The target was the K(+)/H(+) antiporter NhaP2 from Planctomycetes bacterium Poly30, possibly a single domain of it.

Target sequence: MGEIDGDLLLFHIDSSVLACDGAIRDLHLPEGASIALIVRGPKLLAARGHTILREDDQVYVFSQHEERALVTLIFGQPKEV

Starting antibody Fv, with heavy (HC) and light (LC) chains each numbered sequentially: VH: QVQLVQSGAEVKKPGSSVKVSCKASGGTSSNYFLIWVRQAPGQGLEWMGRINSNSGATNYAQKFQGRVTITADKSTTTAYMELSSLRSEDTAVYYCARLGFTYEDGLRYDWGQGTLVTVSS VL: DIQMTQSPSTLSASVGDRVTITCRASQSIDELLAWYQQKPGKAPKLLIYKADTLQSGVPSRFSGSGSGTEFTLTISSLQPDDFATYYCQQLNSDPYTFGQGTKLEIK

Folding the sequences together gives this model.
């Protein structure tokens, strides 16, 4: 169990979160955070700037510890993994 | 920077409704919440509800559920808050505010000038 | 709903003083706390978000700290422009509740 500055967080996108129906580039993610991948139904989607997040997407996000609060404002509360 | 300009003051009778507008100008493209907050005379700030700019989804404080409706018109960049079944205790200044992010500032929370709604018989 | 409790309700101080205002959440809000300044007849102005991060254009004499349930706003050397009412707000979950406010008055 080493010291790693960051977490891989999982978010279920509901319609109420800032991320829903927004393109990734328009979320203005802090520099210490990045979307790793998106699961939409049976598909894995690449996380590109023009990719639009939709309700019920499962979104995996790398986040440095200091960015977690802002990431939570954008995506909502992470699911327990 | 985003400027939020609200409609003018209103005087209403109990039992009626009020619809306050909030027009945005300037700013950059981003996802944001448009939020309504009120402040009764001499009192603190009370969060009423929000709307997601893209999805159109709303969430309201339980106290206002059933009486408040928040909408947005993207073509005019204007949001609205309608409060129905007005009572004297609804007399307050109503603010709209925009919560979003920019790369330059991180979190942005820009406020309109407020709209006084007076409910009296 | 998450209750936010500020103390003190009123604070009297002189120019040059160091002042501290506290805000307590009824449950953990992590670092999802904002501080606002409001002058009479004006909309609130965001000072600090994420508990400790100054908004662009806010003087460095303002600082914030805390996480979980206990938070502070500090003004290191009070200026005449700082006499106002201050509010905290949690951004953890809807409704995004505010503290009741702290009025900072000239002594």
């Amino acid at each position: 169990m080493g010291e790693i500055d960051g977490d891989l967080l999982l978010f279920h996108i509901d319609s109420s979160v800032l991320a829903c129906d927004g393109a990734i580039r328009d979320l203005h993610l802090p520099e210490g955070a990045s979307i790793a991948l998106i699961v939409r139904g049976p598909k894995l989607l690449a996380a590109r700037g023009h990719t639009i997040l939709r309700e019920d997407d499962q979104v995996y996000v790398f986040s440095q510890h200091e960015e977690r609060a802002l990431v939570t404002l954008i995506f909502g509360q992470p699911k327990e993994v | 920077q985003v400027q939020l300009v609200q409609s003018g003051a209103e005087v209403k009778k109990p039992g009626s409704s009020v619809k306050v507008s909030c027009k945005a100008s300037g700013g950059t493209s981003s996802n944001y919440f448009l939020i309504w907050v009120r402040q009764a005379p001499g009192q603190g700030l009370e969060w009423m509800g929000r709307i997601n700019s893209n999805s159109g989804a709303t969430n309201y404080a339980q106290k206002f559920q059933g009486r408040v409706t928040i909408t947005a018109d993207k073509s005019t960049t204007t949001a609205y808050m309608e409060l129905s079944s007005l009572r004297s205790e609804d007399t307050a200044v109503y603010y709209c505010a925009r919560l979003g992010f920019t790369y330059e500032d991180g979190l942005r929370y820009d406020w309109g000038q407020g709209t006084l709604v007076t409910v009296s018989s | 709903d998450i209750q936010m409790t500020q103390s003190p309700s009123t604070l009297s101080a002189s120019v040059g003083d160091r002042v501290t205002i506290t805000c307590r959440a009824s449950q953990s809000i992590d670092e999802l706390l904002a501080w606002y300044q409001q002058k009479p007849g004006k909309a609130p102005k965001l000072l600090i978000y994420k508990a400790d991060t100054l908004q662009s254009g806010v003087p460095s004499r303002f600082s914030g700290s805390g996480s979980g349930t206990e938070f502070t706003l500090t003004i290191s050397s009070l200026q005449p422009d700082d006499f106002a009412t201050y509010y905290c707000q949690q951004l953890n979950s809807d409704p995004y509740t505010f503290g009741q406010g702290t009025k900072l008055e000239i002594k």

All structures and outcomes were computed, not measured.

## Variant 1: HC A57H, LC K50Y

Once HC A57H and LC K50Y were introduced, the predicted interaction weakened sharply. HC A57 in CDR-H2 had rested against target S15, while LC K50 in CDR-L2 had hydrogen-bonded to the target E66 backbone and contacted A69 and L70. No reliable pose emerged, so crowding by the new rings was only a possibility.

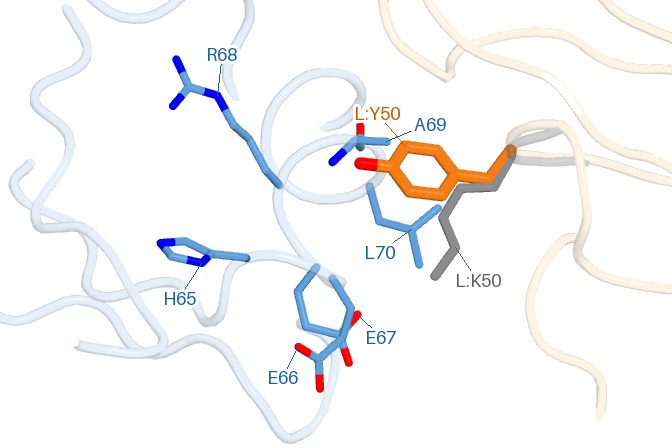
LC K50Y overlaid on the earlier pose near target E66, A69 and L70, with the old side chain gray, the new one orange and target residues blue. The close-ups each come from a single predicted structure, whose polar contacts are dashed; some don't hold up in repeat predictions, and the text doesn't count them.

## Variant 2: HC N31S, LC N92H

After HC N31S and LC N92H, predicted affinity was higher. In CDR-H1, serine kept the packing with target L18 and the backbone bond to D26, but gave up the L18 hydrogen bond and L27 contact. LC H92 in CDR-L3 only grazed target Q77, which asparagine had hydrogen-bonded. HC S29 gained a bond to target D26, and HC N54 traded its D21 bond for G22 packing. These mixed changes did not readily explain the gain. Both replacements entered the baseline.

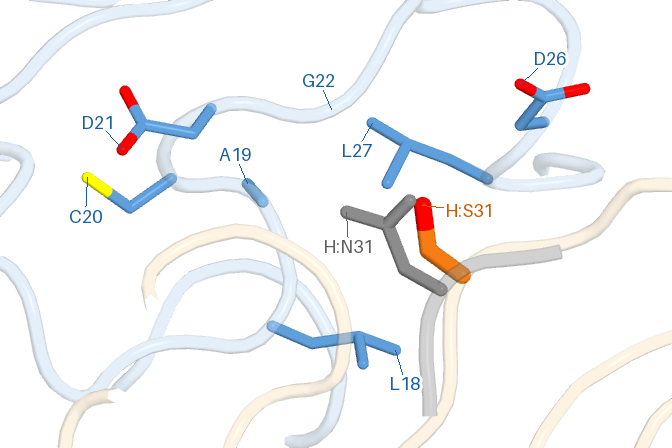
HC N31S near target L18, D26 and L27.

## Variant 3: HC R50K, HC N52R

With HC R50K and N52R, the antibody became a much weaker binder in the model. In CDR-H2, HC R50 had lightly touched target S16, and HC N52 had hydrogen-bonded to the target V17 backbone. The long arginine at 52 may have fitted this loop poorly, but no dependable pose was available to show it.

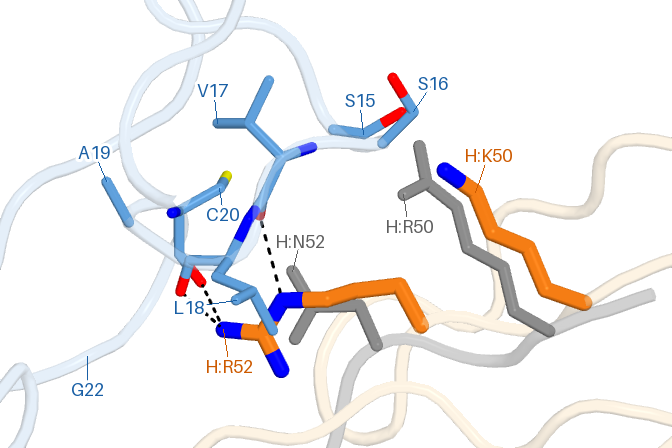
HC N52R and R50K beside target S16, V17 and L18.

## Variant 4: HC S55Y, LC Y49M

In silico, HC S55Y with LC Y49M lowered affinity. Tyrosine at HC 55 in CDR-H2 kept contact with target D21 but lost serine's bond to the S15 backbone and its C20 packing. Methionine at framework position LC 49 no longer held target L70. CDR-H3 contacts with target H28 also disappeared, and new bonds to the L18 and H28 backbones apparently did not compensate.

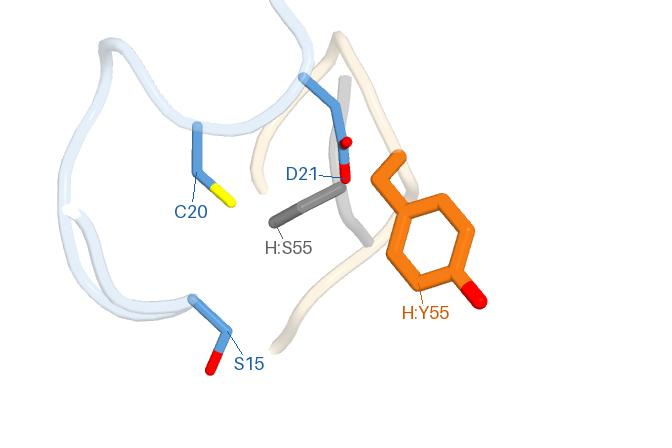
HC S55Y near target S15, C20 and D21.

## Variant 5: HC R50W, LC L91F

The variant carrying HC R50W and LC L91F had far lower predicted affinity than the baseline. Both aromatics turned marginal contacts into packing, HC W50 with target S16 and LC F91, in CDR-L3, with target L73. The added contacts did not account for the decline.

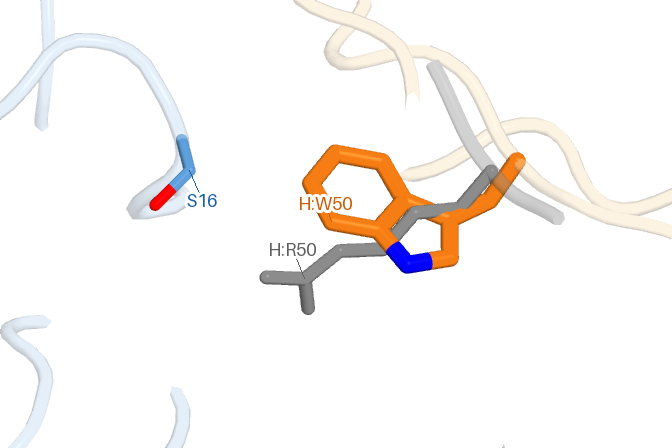
HC R50W beside target S16.

## Variant 6: LC L32Q, LC K50N

Given LC L32Q and K50N, the antibody was expected to bind less well. Glutamine in CDR-L1 exchanged leucine's packing with target L73 for hydrogen bonds to T72 and the A69 backbone. LC N50 still contacted target A69 and L70, but lost the E66 bond and the salt bridge that lysine made with E67 in the baseline. Removing a positive charge beside these glutamates plausibly contributed.

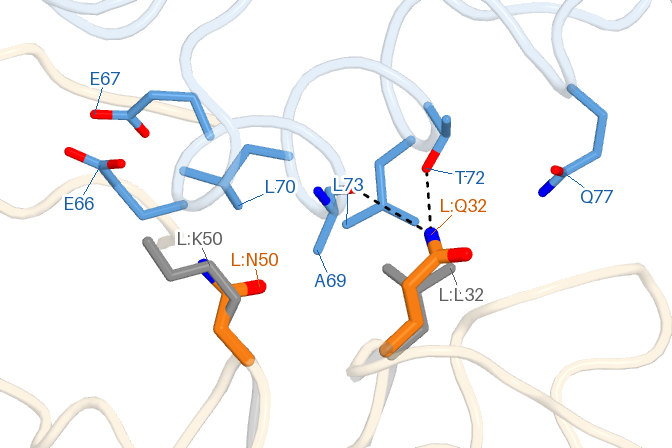
LC L32Q and K50N near target E66, E67, A69, T72 and L73.

## Variant 7: HC N59D, LC K50Y

Once HC N59D and LC K50Y were introduced, the modelled interaction weakened greatly. Aspartate in CDR-H2 lost asparagine's faint contact with target S16. LC Y50 retained only target A69, losing E66, E67 and L70. Alongside variants 1 and 6, this suggested that lysine suited the acidic helix, although it was never replaced alone.

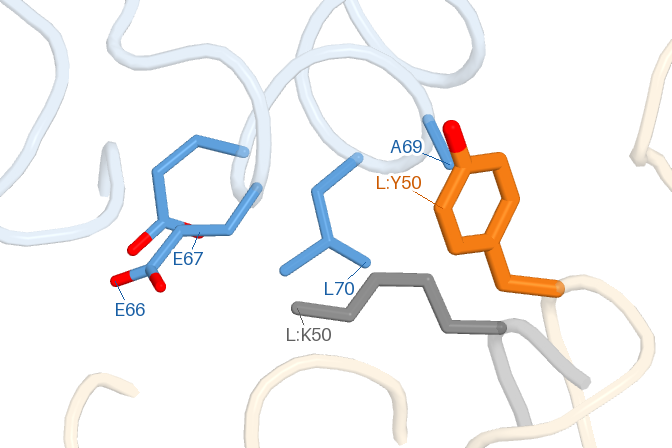
LC K50Y near target E66, E67, A69 and L70.

## Variant 8: HC N52R, HC L107M

After HC N52R and L107M, computed affinity was much lower. HC R52 kept asparagine's bond to the target V17 backbone and added bonds to L18 and C20, but its neighbors lost packing with G22 and C20. In CDR-H3, methionine gave up leucine's contact with target L70 and merely brushed L73. The extra hydrogen bonds may not have repaid the lost packing.

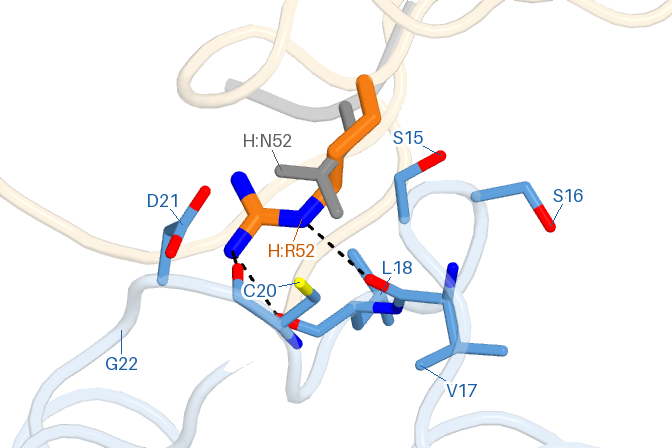
HC N52R beside target V17, L18 and C20.

## Variant 9: HC S30H, HC F33Q, HC R50T

With HC S30H, F33Q and R50T, the antibody became a far weaker predicted binder. In CDR-H1, HC H30 settled against target H28, which serine had only grazed. HC Q33 bonded to the target S16 backbone but lost phenylalanine's packing with V17 and L18, and HC T50 made no stable contact. Uncovering those hydrophobic target residues was one likely cost.

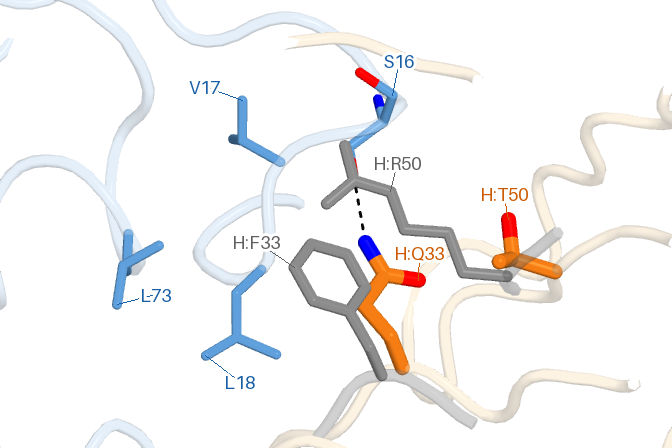
HC F33Q and R50T near target S16, V17 and L18.

## Variant 10: HC S30N, HC R50H

In silico, HC S30N with R50H lowered affinity substantially. Like their predecessors, HC N30 only skimmed target D26 and H28, and HC H50 only skimmed S16. The bond from HC S29 to target D26 disappeared, but the contacts otherwise left so large a decline unexplained.

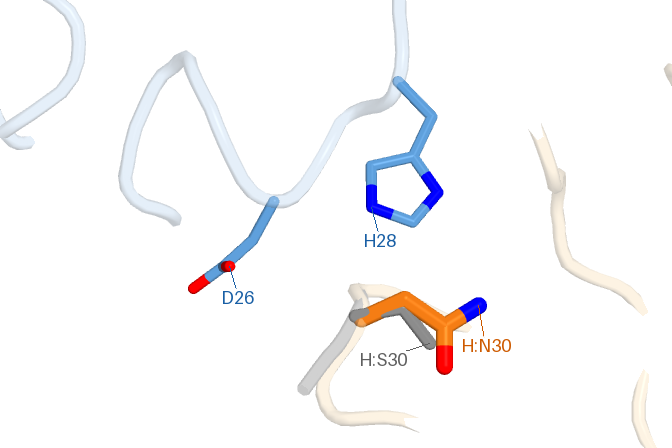
HC S30N near target D26 and H28.

## Variant 11: HC S30N, HC N54W

Relative to the baseline, HC S30N with N54W gave far lower predicted affinity. HC N30 now lay closely against target D26 and H28, while HC S29 again lost its D26 bond. Tryptophan in CDR-H2 contacted target D21 and G22, as asparagine had. Its bulky ring may have suited this polar loop poorly, though the replacement at HC 30 could equally have been responsible.

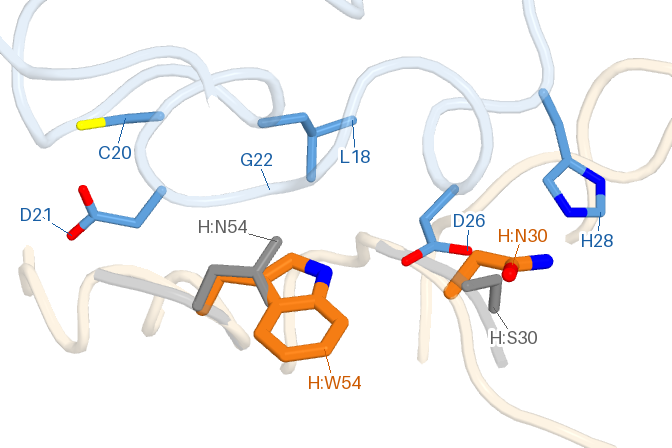
HC N54W and S30N near target D21, G22, D26 and H28.

## Variant 12: HC F33Q, HC S55D

Given HC F33Q and S55D, the antibody was expected to bind much worse. No trustworthy pose was obtained. The replacements removed the ring covering target V17 and L18 and the hydroxyl bonded to the S15 backbone. Aspartate may also have been repelled by nearby target D21.

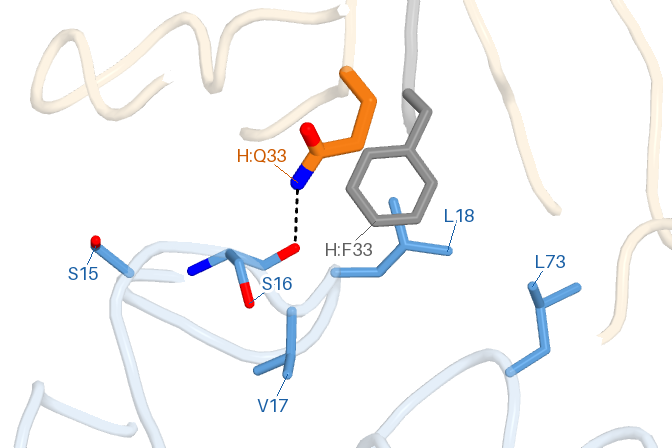
HC F33Q near target V17 and L18.

## Variant 13: HC F101L, LC Y96W

Once HC F101L and LC Y96W were introduced, the predicted interaction strengthened. Leucine in CDR-H3 kept the backbone bond to target H28 and the packing with L70 and I74, while releasing L18 and L73. In CDR-L3, tryptophan lay against target L73, which tyrosine had scarcely reached. Sharing this hydrophobic patch between the chains may have improved the fit. Both replacements were carried forward.

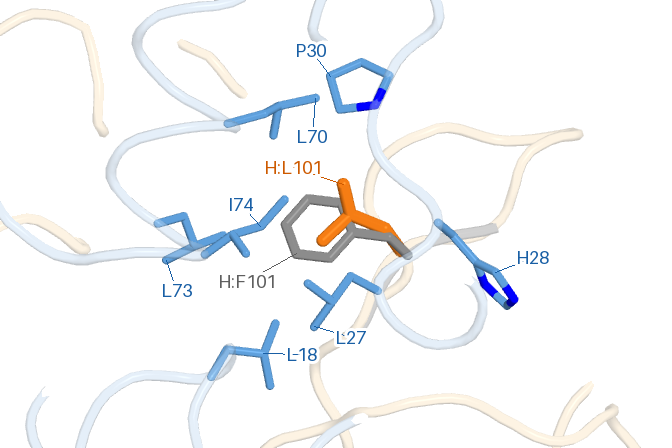
HC F101L among target L18, H28, L70, L73 and I74.

## Variant 14: HC A57E, LC D30N

After HC A57E and LC D30N, modelled affinity was lower. Glutamate kept alanine's contact with target S15 and added a hydrogen bond, but HC S55 lost its packing with target C20. LC N30 in CDR-L1 brushed target Q77, where aspartate had made no stable contact. As in variant 1, a larger residue at HC 57 may have been hard to accommodate.

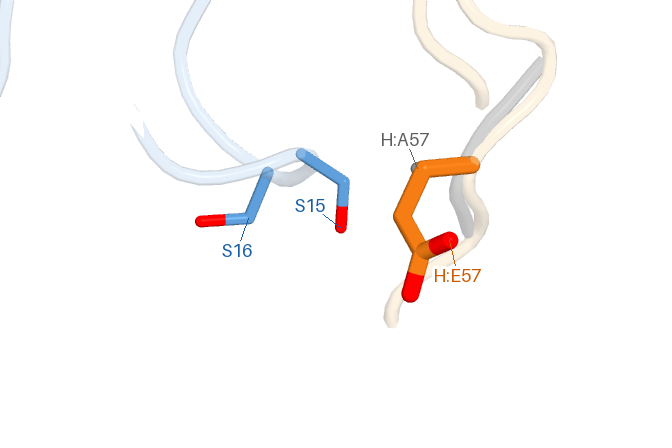
HC A57E beside target S15 and S16.

## Variant 15: HC Y103D, LC Y49W

With HC Y103D and LC Y49W, the antibody was predicted to be neither a tighter nor a weaker binder. Aspartate in CDR-H3 exchanged tyrosine's bond to the target R25 backbone for one to H28, and LC W49 preserved the L70 packing. HC L101 lost its bond to target H28, and LC K50 lost its E67 salt bridge and L70 contact. Gains and losses may have cancelled, and the baseline was retained.

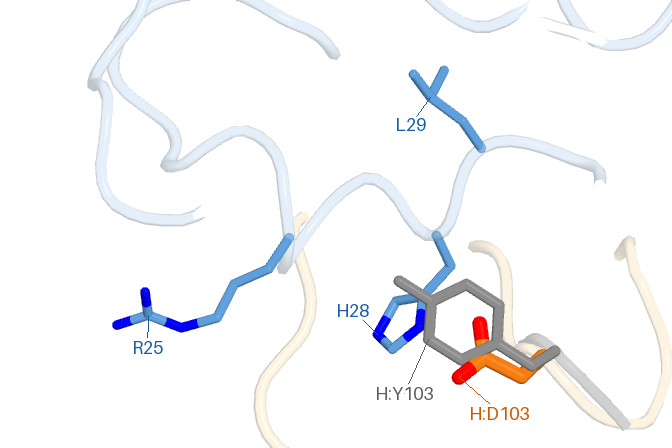
HC Y103D near target R25 and H28.

## Variant 16: HC S30T, HC R50N, HC L99R

In silico, HC S30T, R50N and L99R together lowered affinity steeply. The model found no reliable pose. HC S30 and R50 had made only marginal contacts, whereas HC L99 in CDR-H3 had rested on target L73. A charge against that leucine was plausibly unfavorable, though its effect was not isolated.

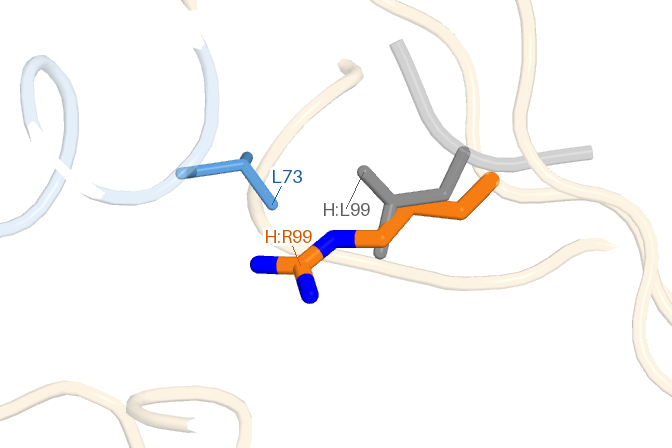
HC L99R near target L73.

## Variant 17: HC N52T, HC N54Q, LC L32S

The variant with HC N52T, HC N54Q and LC L32S had higher predicted affinity than the baseline. Threonine shifted the backbone bond from target V17 to S16 and added L18 packing. Glutamine preserved the D21 and G22 contacts, while serine loosened the contact with target A69. HC R50 now bonded to the target S16 backbone, and HC F33 and L107 gained packing with L73 and L70, respectively. The smaller residues may have allowed closer seating. All three replacements were kept.

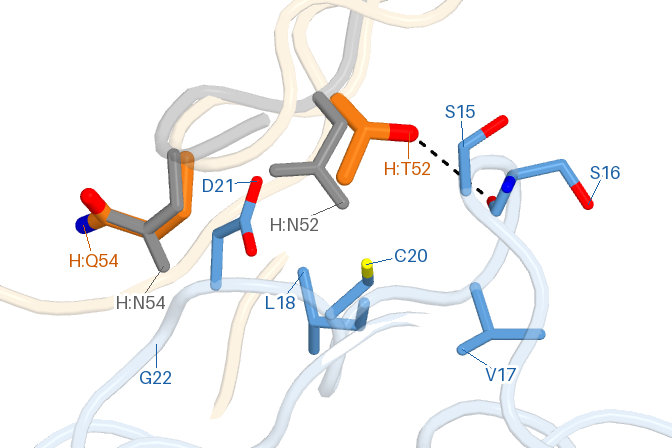
HC N52T and N54Q near target S16, V17, L18, D21 and G22.

## Final design and target preferences

Variant 17 was the best design overall, with a confidently modelled interface and far stronger predicted binding than the start. It carried HC N31S, N52T, N54Q and F101L, and LC L32S, N92H and Y96W.

Final sequence: VH: QVQLVQSGAEVKKPGSSVKVSCKASGGTSSSYFLIWVRQAPGQGLEWMGRITSQSGATNYAQKFQGRVTITADKSTTTAYMELSSLRSEDTAVYYCARLGLTYEDGLRYDWGQGTLVTVSS VL: DIQMTQSPSTLSASVGDRVTITCRASQSIDESLAWYQQKPGKAPKLLIYKADTLQSGVPSRFSGSGSGTEFTLTISSLQPDDFATYYCQQLHSDPWTFGQGTKLEIK

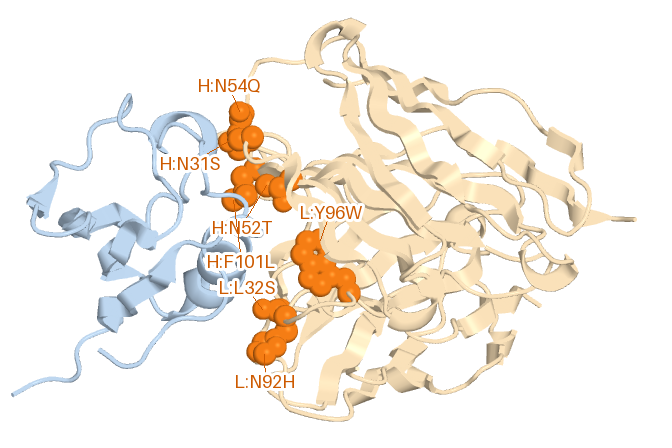
The final complex, with the target pale blue, the binder pale orange and side chains differing from the start as orange spheres.

Because replacements were always combined, individual preferences remained inferences. The predictions favored hydrophobic coverage of target L70, L73 and I74, supplied by HC L99, L101 and L107 and LC Y49 and W96, with aromatic HC F33 spanning target V17, L18 and L73. Along the target loops from S15 to G22, they favored small or polar residues at HC 31, 52, 54, 55 and 57, with hydroxyls at 52 and 55 bonding to exposed backbone. Lysine at LC 50 complemented target E67, while HC L101 and Y103 held target H28 and LC H92 held Q77.

The predictions disfavored variants with arginine at HC 52 or 99, glutamine at HC 33, aromatic or acidic residues at HC 55 or 57, tryptophan at HC 54, or a neutral residue at LC 50. Every variant replacing HC S30 or R50 also fared far worse, despite the faint contacts those residues then made. Additional hydrogen bonds or bulk did not reliably improve predicted binding.